A phenylalanine on a helix of the target, the Bacteroidota UPF0102 protein CMC96_13370, lay beside a β-strand at the site chosen for a 68-residue minibinder. All structures and binding effects described here came from model predictions, and experiments might show something different.

Target sequence: MAQHNDIGKKGEAIALTFLREKGYHVRETNWIYRKAELDLVAEYENQLVVVEVKTRTSREFESPKEAVTIKKQKHIVRAADAYIQEFDIDMECRFDIVSVLLEANNVEIEHIEDAFYPML

Starting binder: MKRQILVINLKNETMKKESLLRLVAAIRKVLGIDGDLTVIVVIGKPDDPTKTYFLFDENGELTESYEQ

Here is the predicted structure of the unmutated complex.
């Protein structure tokens, strides 16, 4: 039985190339801060873009936005803040989702820009 | 000769032909697809009934493109 992280890594690899071909400059992949991980950190049009990649193998009723919980969003925001401080980022920060559906003969990619906002 | 077909749906924005070729190659590598492969890329926004289709043959050459 293939492990779930193998599917997730395939989705991340596809999302990486997809964003690069859309003109994103990728700074980091799988950047770890404490117990959180930033899947992708990129620059686009003078914005820092933090991307969460969601990979699925079947169509379900749950939307990609609903798959990133408020708790997960808070962890991502905290890690992004740490990244901004460590690297002295002087850009506005945006949080995106890239959803990748992997079926036998079908790949579906959806990029949701500004998928969520940091809570104060 | 048997041919496999892969459909790639891009829900948001179009890409240049050269970018589509690189994306197809990357997906092919990630999925471990080594045989002859016809690829159909479908591009369309969620709220737009019009889709753009790009058809690539097994050699990676663009053979058709159209809207429908």
């Amino acid at each position: 039985m293939a492990q779930h992280n193998d599917i997730g890594k395939k989705g991340e690899a596809i999302a990486l190339t997809f964003l690069r071909e859309k003109g994103y400059h990728v700074r980091e992949t799988n950047w770890i801060y404490r117990k959180a991980e930033l899947d992708l950190v990129a620059e686009y049009e003078n914005q820092l873009v933090v991307v969460e990649v969601k990979t699925r193998t079947s169509r379900e009723f749950e939307s990609p936005k609903e798959a990133v919980t408020i708790k997960k969003q808070k962890h991502i925001v905290r890690a992004a803040d740490a990244y901004i401080q460590e690297f002295d980022i002087d850009m506005e920060c945006r949080f995106d989702i890239v959803s990748v559906l992997l079926e036998a003969n079908n790949v579906e990619i959806e990029h949701i820009e500004d998928a969520f906002y940091p809570m104060l | 000769m048997k041919r496999q077909i892969l459909v790639i749906n891009l829900k948001n924005e179009t890409m240049k032909k050269e970018s589509l070729l690189r994306l197809v190659a990357a997906i092919r590598k990630v999925l471990g697809i080594d045989g002859d492969l016809t690829v159909i890329v479908v591009i369309g926004k969620p709220d737009d009934p019009t889709k753009t289709y790009f058809l690539f043959d097994e050699n990676g050459e663009l053979t058709e493109s159209y809207e429908q």

The binder's first strand paired with the target's strand, with Val7, Asn9 and Lys11 making backbone hydrogen bonds along target Asn105, Val107 and Ile109. Its first helix lay against the target's helix, from target Lys10 to Glu21. Binder Leu10, Met15 and Leu23 gathered around the phenylalanine, Phe18. Each mutant was made from the best design so far, called the template, and compared with it.

## Mutant 1: position 15

With glutamine in place of Met15, the binder was predicted to bind about as well as before, and the template was kept. The loop methionine had rested against target Phe18 and Glu21, whereas the more polar glutamine only grazed target Phe18 and Lys22. Binder Ser19 moved its hydrogen bond to the backbone of target Glu21. Close packing by methionine appeared dispensable in this setting.

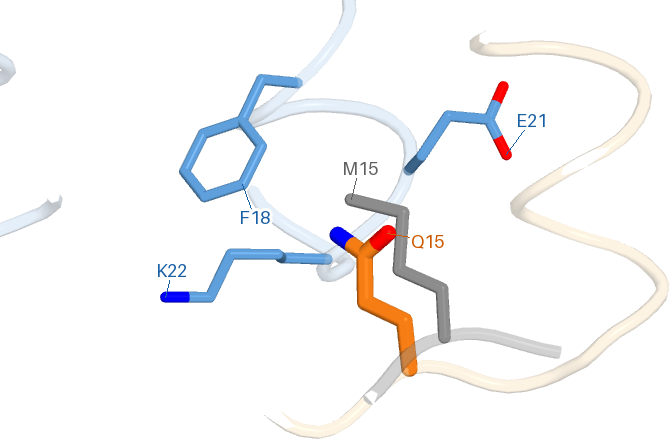
Glutamine (orange) in place of Met15 (gray), with target Phe18, Glu21 and Lys22 in blue. Only one of the repeated predictions is pictured each time, with dashes for its possible hydrogen bonds; the discussion ignores those that don't recur across predictions.

## Mutant 2: positions 15, 22 and 30

Valine in place of Met15, lysine in place of Arg22 and tryptophan in place of Val30 had a negative predicted effect. The valine made no lasting contact with the target. The lysine, although still positive, lost arginine's salt bridge to target Glu21, and the bulky tryptophan met target Ala13 instead of Lys10 and Ile14. Any of these losses could have contributed.

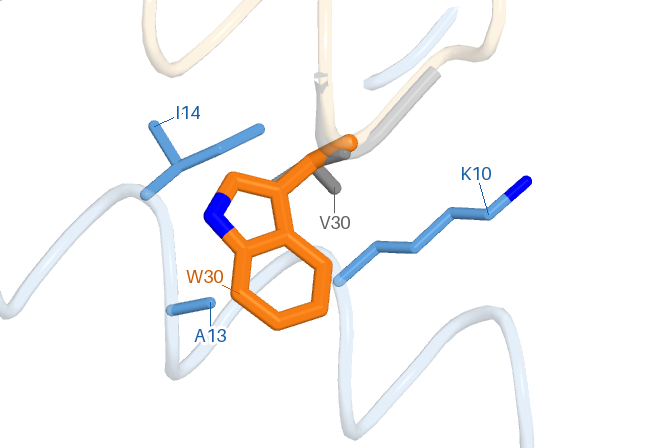
Tryptophan in place of Val30, with target Lys10, Ala13 and Ile14.

## Mutant 3: position 30

A binder with isoleucine in place of Val30 was predicted to bind better and became the template. This helix residue kept its contacts with target Lys10 and Ile14 and reached Ala13 as well, while neighboring binder Leu31 came against target Leu102. Isoleucine is branched like valine but one carbon larger, and it probably filled the space between the helices more fully in this design.

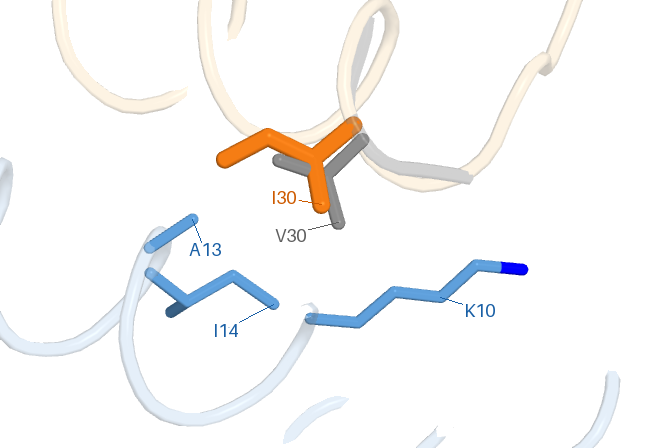
Isoleucine in place of Val30, with target Lys10, Ala13 and Ile14.

## Mutant 4: positions 7, 21 and 30

For leucine in place of Val7, lysine in place of Leu21 and valine in place of Ile30, the predicted effect was neutral, so the template stood. Leu7 preserved the strand pairing and added a contact with target Asn106. Binder position 21, on the helix, had no steady target contact with either side chain. Val30 touched the same residues that isoleucine had, but binder Leu31 left target Leu102. Gains and losses may have balanced.

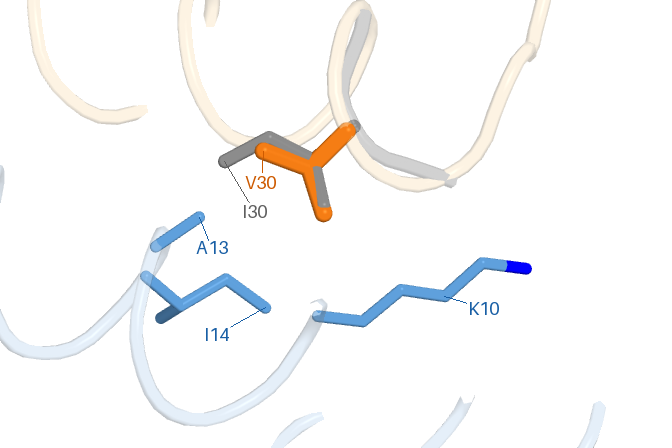
Valine in place of Ile30, with target Lys10, Ala13 and Ile14.

## Mutant 5: positions 7, 30 and 47

Leucine in place of Val7 and valine in place of Ile30 came again, now with glutamate in place of Asp47. The predicted effect was positive, and all three changes entered the template. Leu7 again reached target Asn106. Val30 lost target Ala13, but this time binder Leu31 stayed against target Leu102.

The only differences from mutant 4 were that the binder kept Leu21 and carried Glu47 in a loop. Neither position engaged the target, so their contacts did not explain the better result.

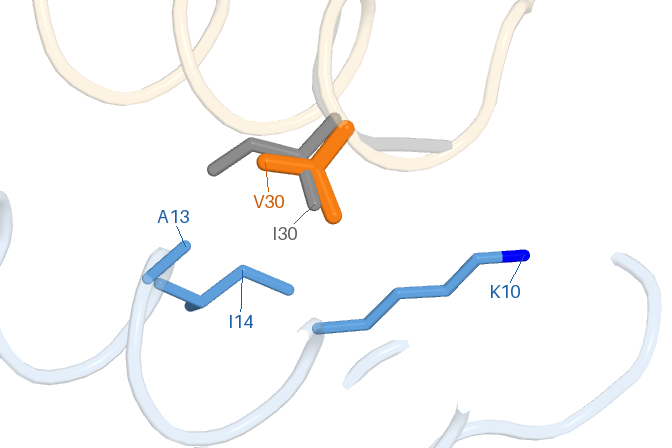
Valine in place of Ile30, shown with target Lys10, Ala13 and Ile14.

## Mutant 6: positions 7, 13 and 19

This mutant had threonine in place of Leu7, tryptophan in place of Glu13 and histidine in place of Ser19, and it was predicted to bind worse. Thr7 kept the backbone bonds but gave up target Asn106. At the end of the same strand, Trp13 spread over target Phe18, Glu21 and Lys22 but could not replace glutamate's salt bridge to that lysine. His19 hydrogen-bonded to target Glu21 as serine had. The lost charge pair and the reduced packing at position 7 were both plausible causes.

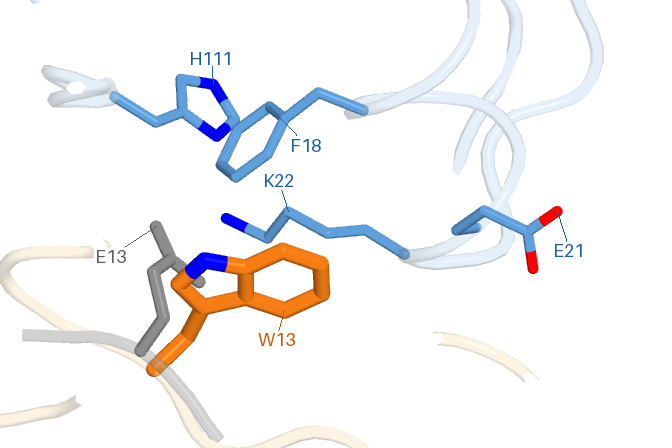
Tryptophan in place of Glu13, with target Phe18, Glu21, Lys22 and His111.

## Mutant 7: positions 6, 7 and 15

Threonine in place of Leu6, glutamine in place of Leu7 and aspartate in place of Met15 together had a negative predicted effect. None of the new polar residues held a target contact. The binder shifted: its Asn9 lost the backbone bonds to target Val107 and Ile109, and its Thr38 paired with target Asn105. Aspartate near target Glu21 might also have been repelled, though its role was not isolated.

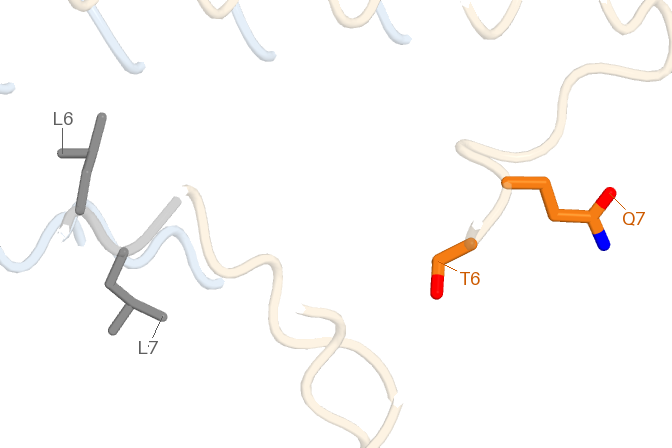
Glutamine in place of Leu7 and threonine in place of Leu6, with the old binder laid onto the new pose and no target residue near enough to draw.

## Mutant 8: positions 16, 55 and 65

With leucine in place of Lys16, serine in place of Leu55 and alanine in place of Ser65, the binder was predicted to bind far worse. These positions, in a loop and the third and fourth strands, had no steady target contact before or after. Yet the binder moved, and its Leu6 and Leu7 lost their hold on target Asn105. The effect was presumably indirect, perhaps because a small polar serine supported the fold less well than leucine.

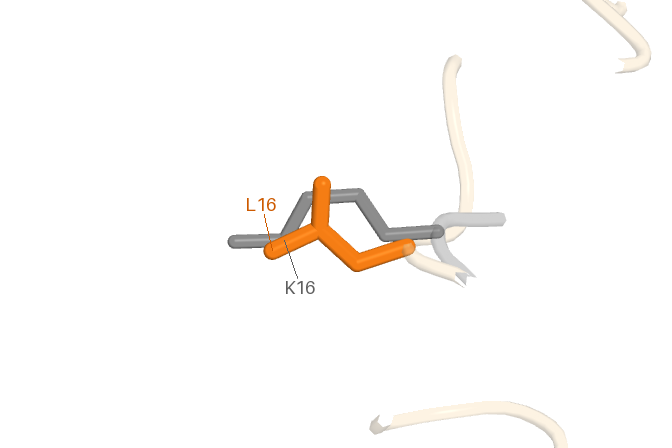
Leucine in place of Lys16, with no target residue close enough to show.

## Mutant 9: position 30

Isoleucine in place of Val30, alone on the current template, had a strongly negative predicted effect. Ile30 touched target Lys10, Ala13 and Ile14 just as in mutant 3, but the binder as a whole sat differently on the target. The local contacts did not explain the reversal. The same change had helped alongside binder Val7 and Asp47 and now hurt alongside Leu7 and Glu47, so its value evidently depended on the rest of the sequence.

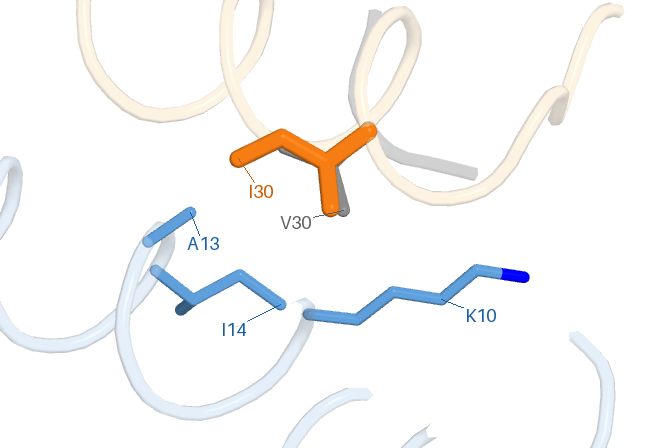
Isoleucine in place of Val30, shown with target Lys10, Ala13 and Ile14.

## Mutant 10: positions 9, 22 and 33

Histidine in place of Asn9, alanine in place of Arg22 and glutamate in place of Ile33 gave a mutant predicted to bind far worse. His9 kept the strand pairing and added a hydrogen bond to target Asn106, although binder Leu7 lost its contact there. Ala22 could not form the salt bridge to target Glu21, a loss shared with mutant 2. Glu33 put a charge at a formerly hydrophobic loop position outside the interface, which might have disturbed the binder itself.

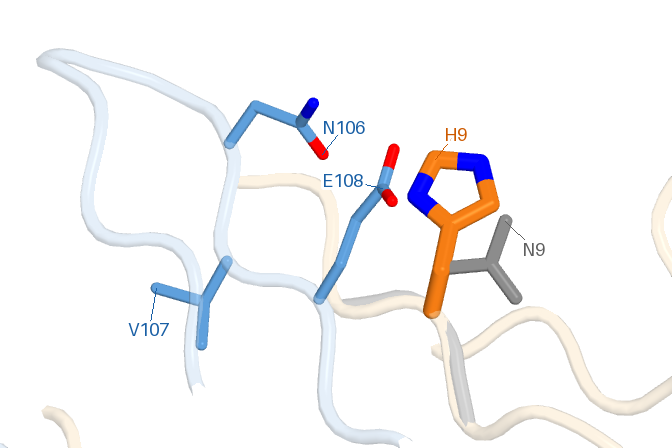
Histidine in place of Asn9, with target Asn106, Val107 and Glu108.

## Mutant 11: positions 8, 23 and 27

The changes were valine in place of Ile8, tyrosine in place of Leu23 and valine in place of Ile27, and their predicted effect was strongly negative. Val8 gained contacts with target Phe18 and Ile109. On the binder's helix, the larger Tyr23 extended to target Ile14, while the shorter Val27 only brushed that residue and lost target Val107. The strand pairing slipped, so that binder Ile5 now bonded to target Asn105 and Val107. Reshaping this hydrophobic cluster seemed to have pushed the strands out of their original register.

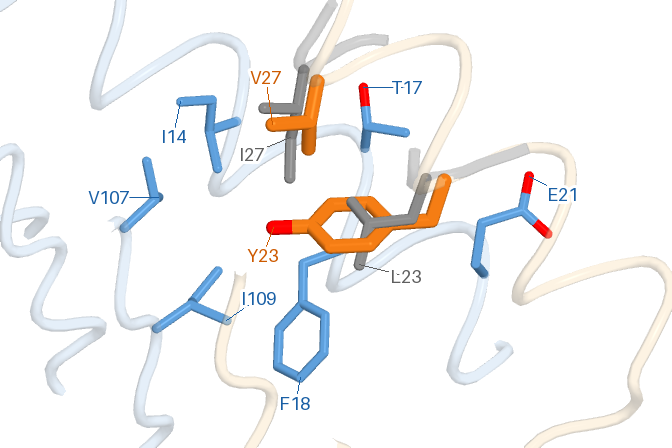
Tyrosine in place of Leu23 and valine in place of Ile27, with target Ile14, Thr17, Phe18, Glu21, Val107 and Ile109.

## Mutant 12: positions 11, 13 and 30

A binder carrying phenylalanine in place of Lys11, isoleucine in place of Glu13 and methionine in place of Val30 was predicted to bind far worse. Phe11 kept its backbone bond but set an uncharged ring against target Glu108 and Glu110, losing the salt bridge to Glu108. Ile13 still touched target Phe18 but lost the bridge to target Lys22. Met30 traded target Lys10 for Ala13. Hydrophobic side chains probably suited the charged end of the site poorly, though the methionine may have shared the blame.

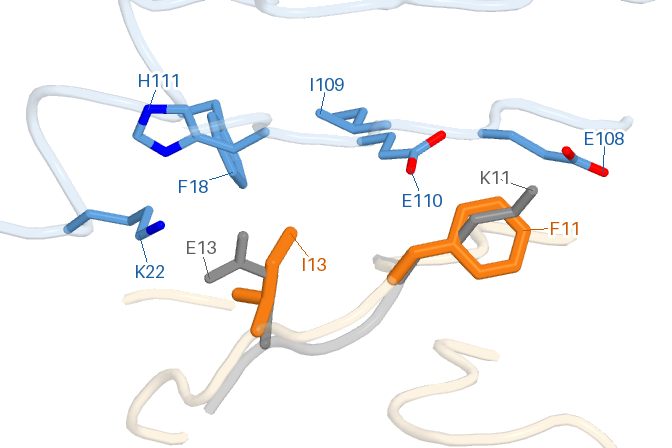
Phenylalanine in place of Lys11 and isoleucine in place of Glu13, with target Phe18, Lys22, Glu108, Ile109, Glu110 and His111.

## Mutant 13: position 7

Asparagine in place of Leu7 had a negative predicted effect. The position lost both its backbone bonds and its contact with target Asn106, the binder shifted, and its Asn9 came unpaired from target Val107. Valine, leucine and threonine had each been able to support the pairing, so polarity alone was an unlikely cause. Asparagine's low preference for β-strands may have mattered.

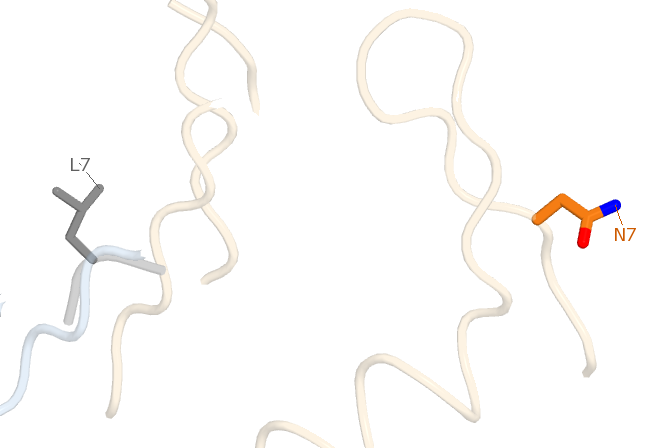
Asparagine in place of Leu7, with the old binder overlaid on the new pose and no target residue within drawing range.

## Mutant 14: positions 4, 6 and 11

With histidine in place of Gln4, histidine in place of Leu6 and arginine in place of Lys11, predicted binding was far worse. His4, like the glutamine, did not engage the target. His6 lost target Asn105, and Arg11 lost the salt bridge and backbone bond despite keeping the charge. Even the binder's unchanged Leu7 came unpaired as the pose moved. The first strand had largely let go, but no single change could be held responsible.

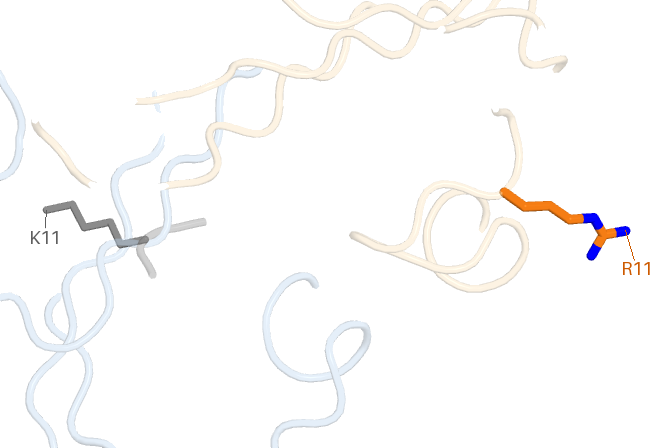
Arginine in place of Lys11, with no target residue near enough to be drawn.

## Mutant 15: positions 7, 30 and 43

Valine in place of Leu7, isoleucine in place of Val30 and alanine in place of Ile43 had a positive predicted effect, and this mutant became the template. Val7 kept the backbone bonds without touching target Asn106. Ile30 added target Ala13, while binder Ile27 lost target Val107. Position 43, in the second strand, stayed out of the interface. Only Val7 and Ala43 separated this design from mutant 9, so one or both apparently let the binder accommodate Ile30.

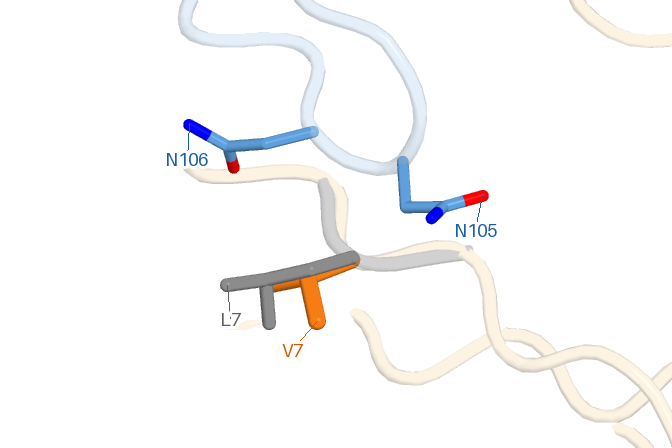
Valine in place of Leu7, with target Asn105 and Asn106.

## Mutant 16: position 9

The mutant with tryptophan in place of Asn9 was predicted to bind far worse. Trp9 retained the backbone bonds to target Val107 and Ile109 and the contact with target Glu108, and binder Ser19 gained a hydrogen bond to the backbone of target Glu21. These contacts did not account for the drop. The large ring may simply have been hard to accommodate on the paired strands.

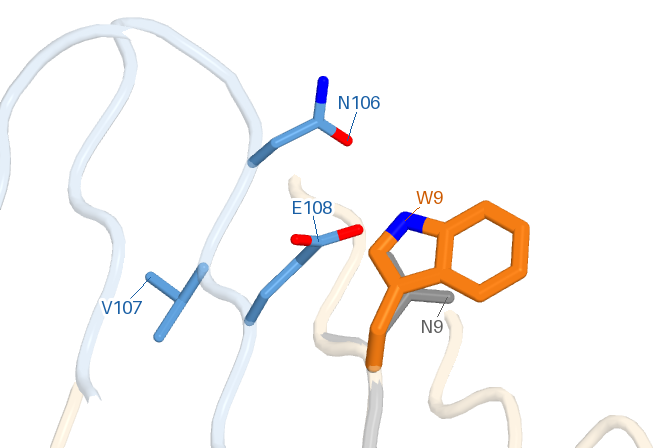
Tryptophan in place of Asn9, with target Asn106, Val107 and Glu108.

## The resulting design

Mutant 15 was the best overall and was predicted to bind far better than the starting binder, with a confidently modelled interface. It carried isoleucine in place of Val30, alanine in place of Ile43 and glutamate in place of Asp47.

Final binder: MKRQILVINLKNETMKKESLLRLVAAIRKILGIDGDLTVIVVAGKPEDPTKTYFLFDENGELTESYEQ

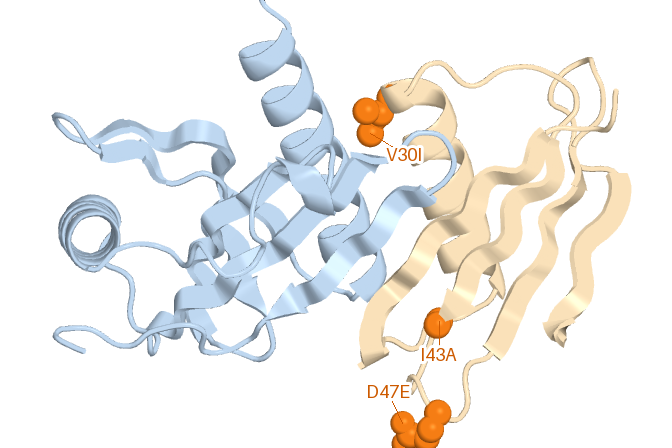
The whole final complex, with the target pale blue, the binder pale orange and the side chains that differ from the start as orange spheres.

The predictions favored a binder strand paired with target Asn105, Val107 and Ile109, carrying valine or leucine at position 7 and the small asparagine at 9. The best design kept hydrophobic Leu10, Met15 and Leu23 around target Phe18, although glutamine was tolerated at 15. It also set Ile27 and Ile30 against target Ile14, and Leu31 against target Leu102. Position 30 did best with a branched aliphatic residue, and isoleucine was favored there only in designs with Val7. Every template kept complementary charges: binder Lys11 with target Glu108, binder Glu13 with target Lys22, and binder Arg22 with target Glu21.

The predictions disfavored asparagine at binder position 7 and tryptophan at 9, each tested alone. They also went against combinations that removed the salt bridges, put aromatic rings at 23 or 30, or made the first strand more polar around Leu6. Positions away from the interface could not be treated as free to vary, since changes there were enough to move the modelled binder on its target.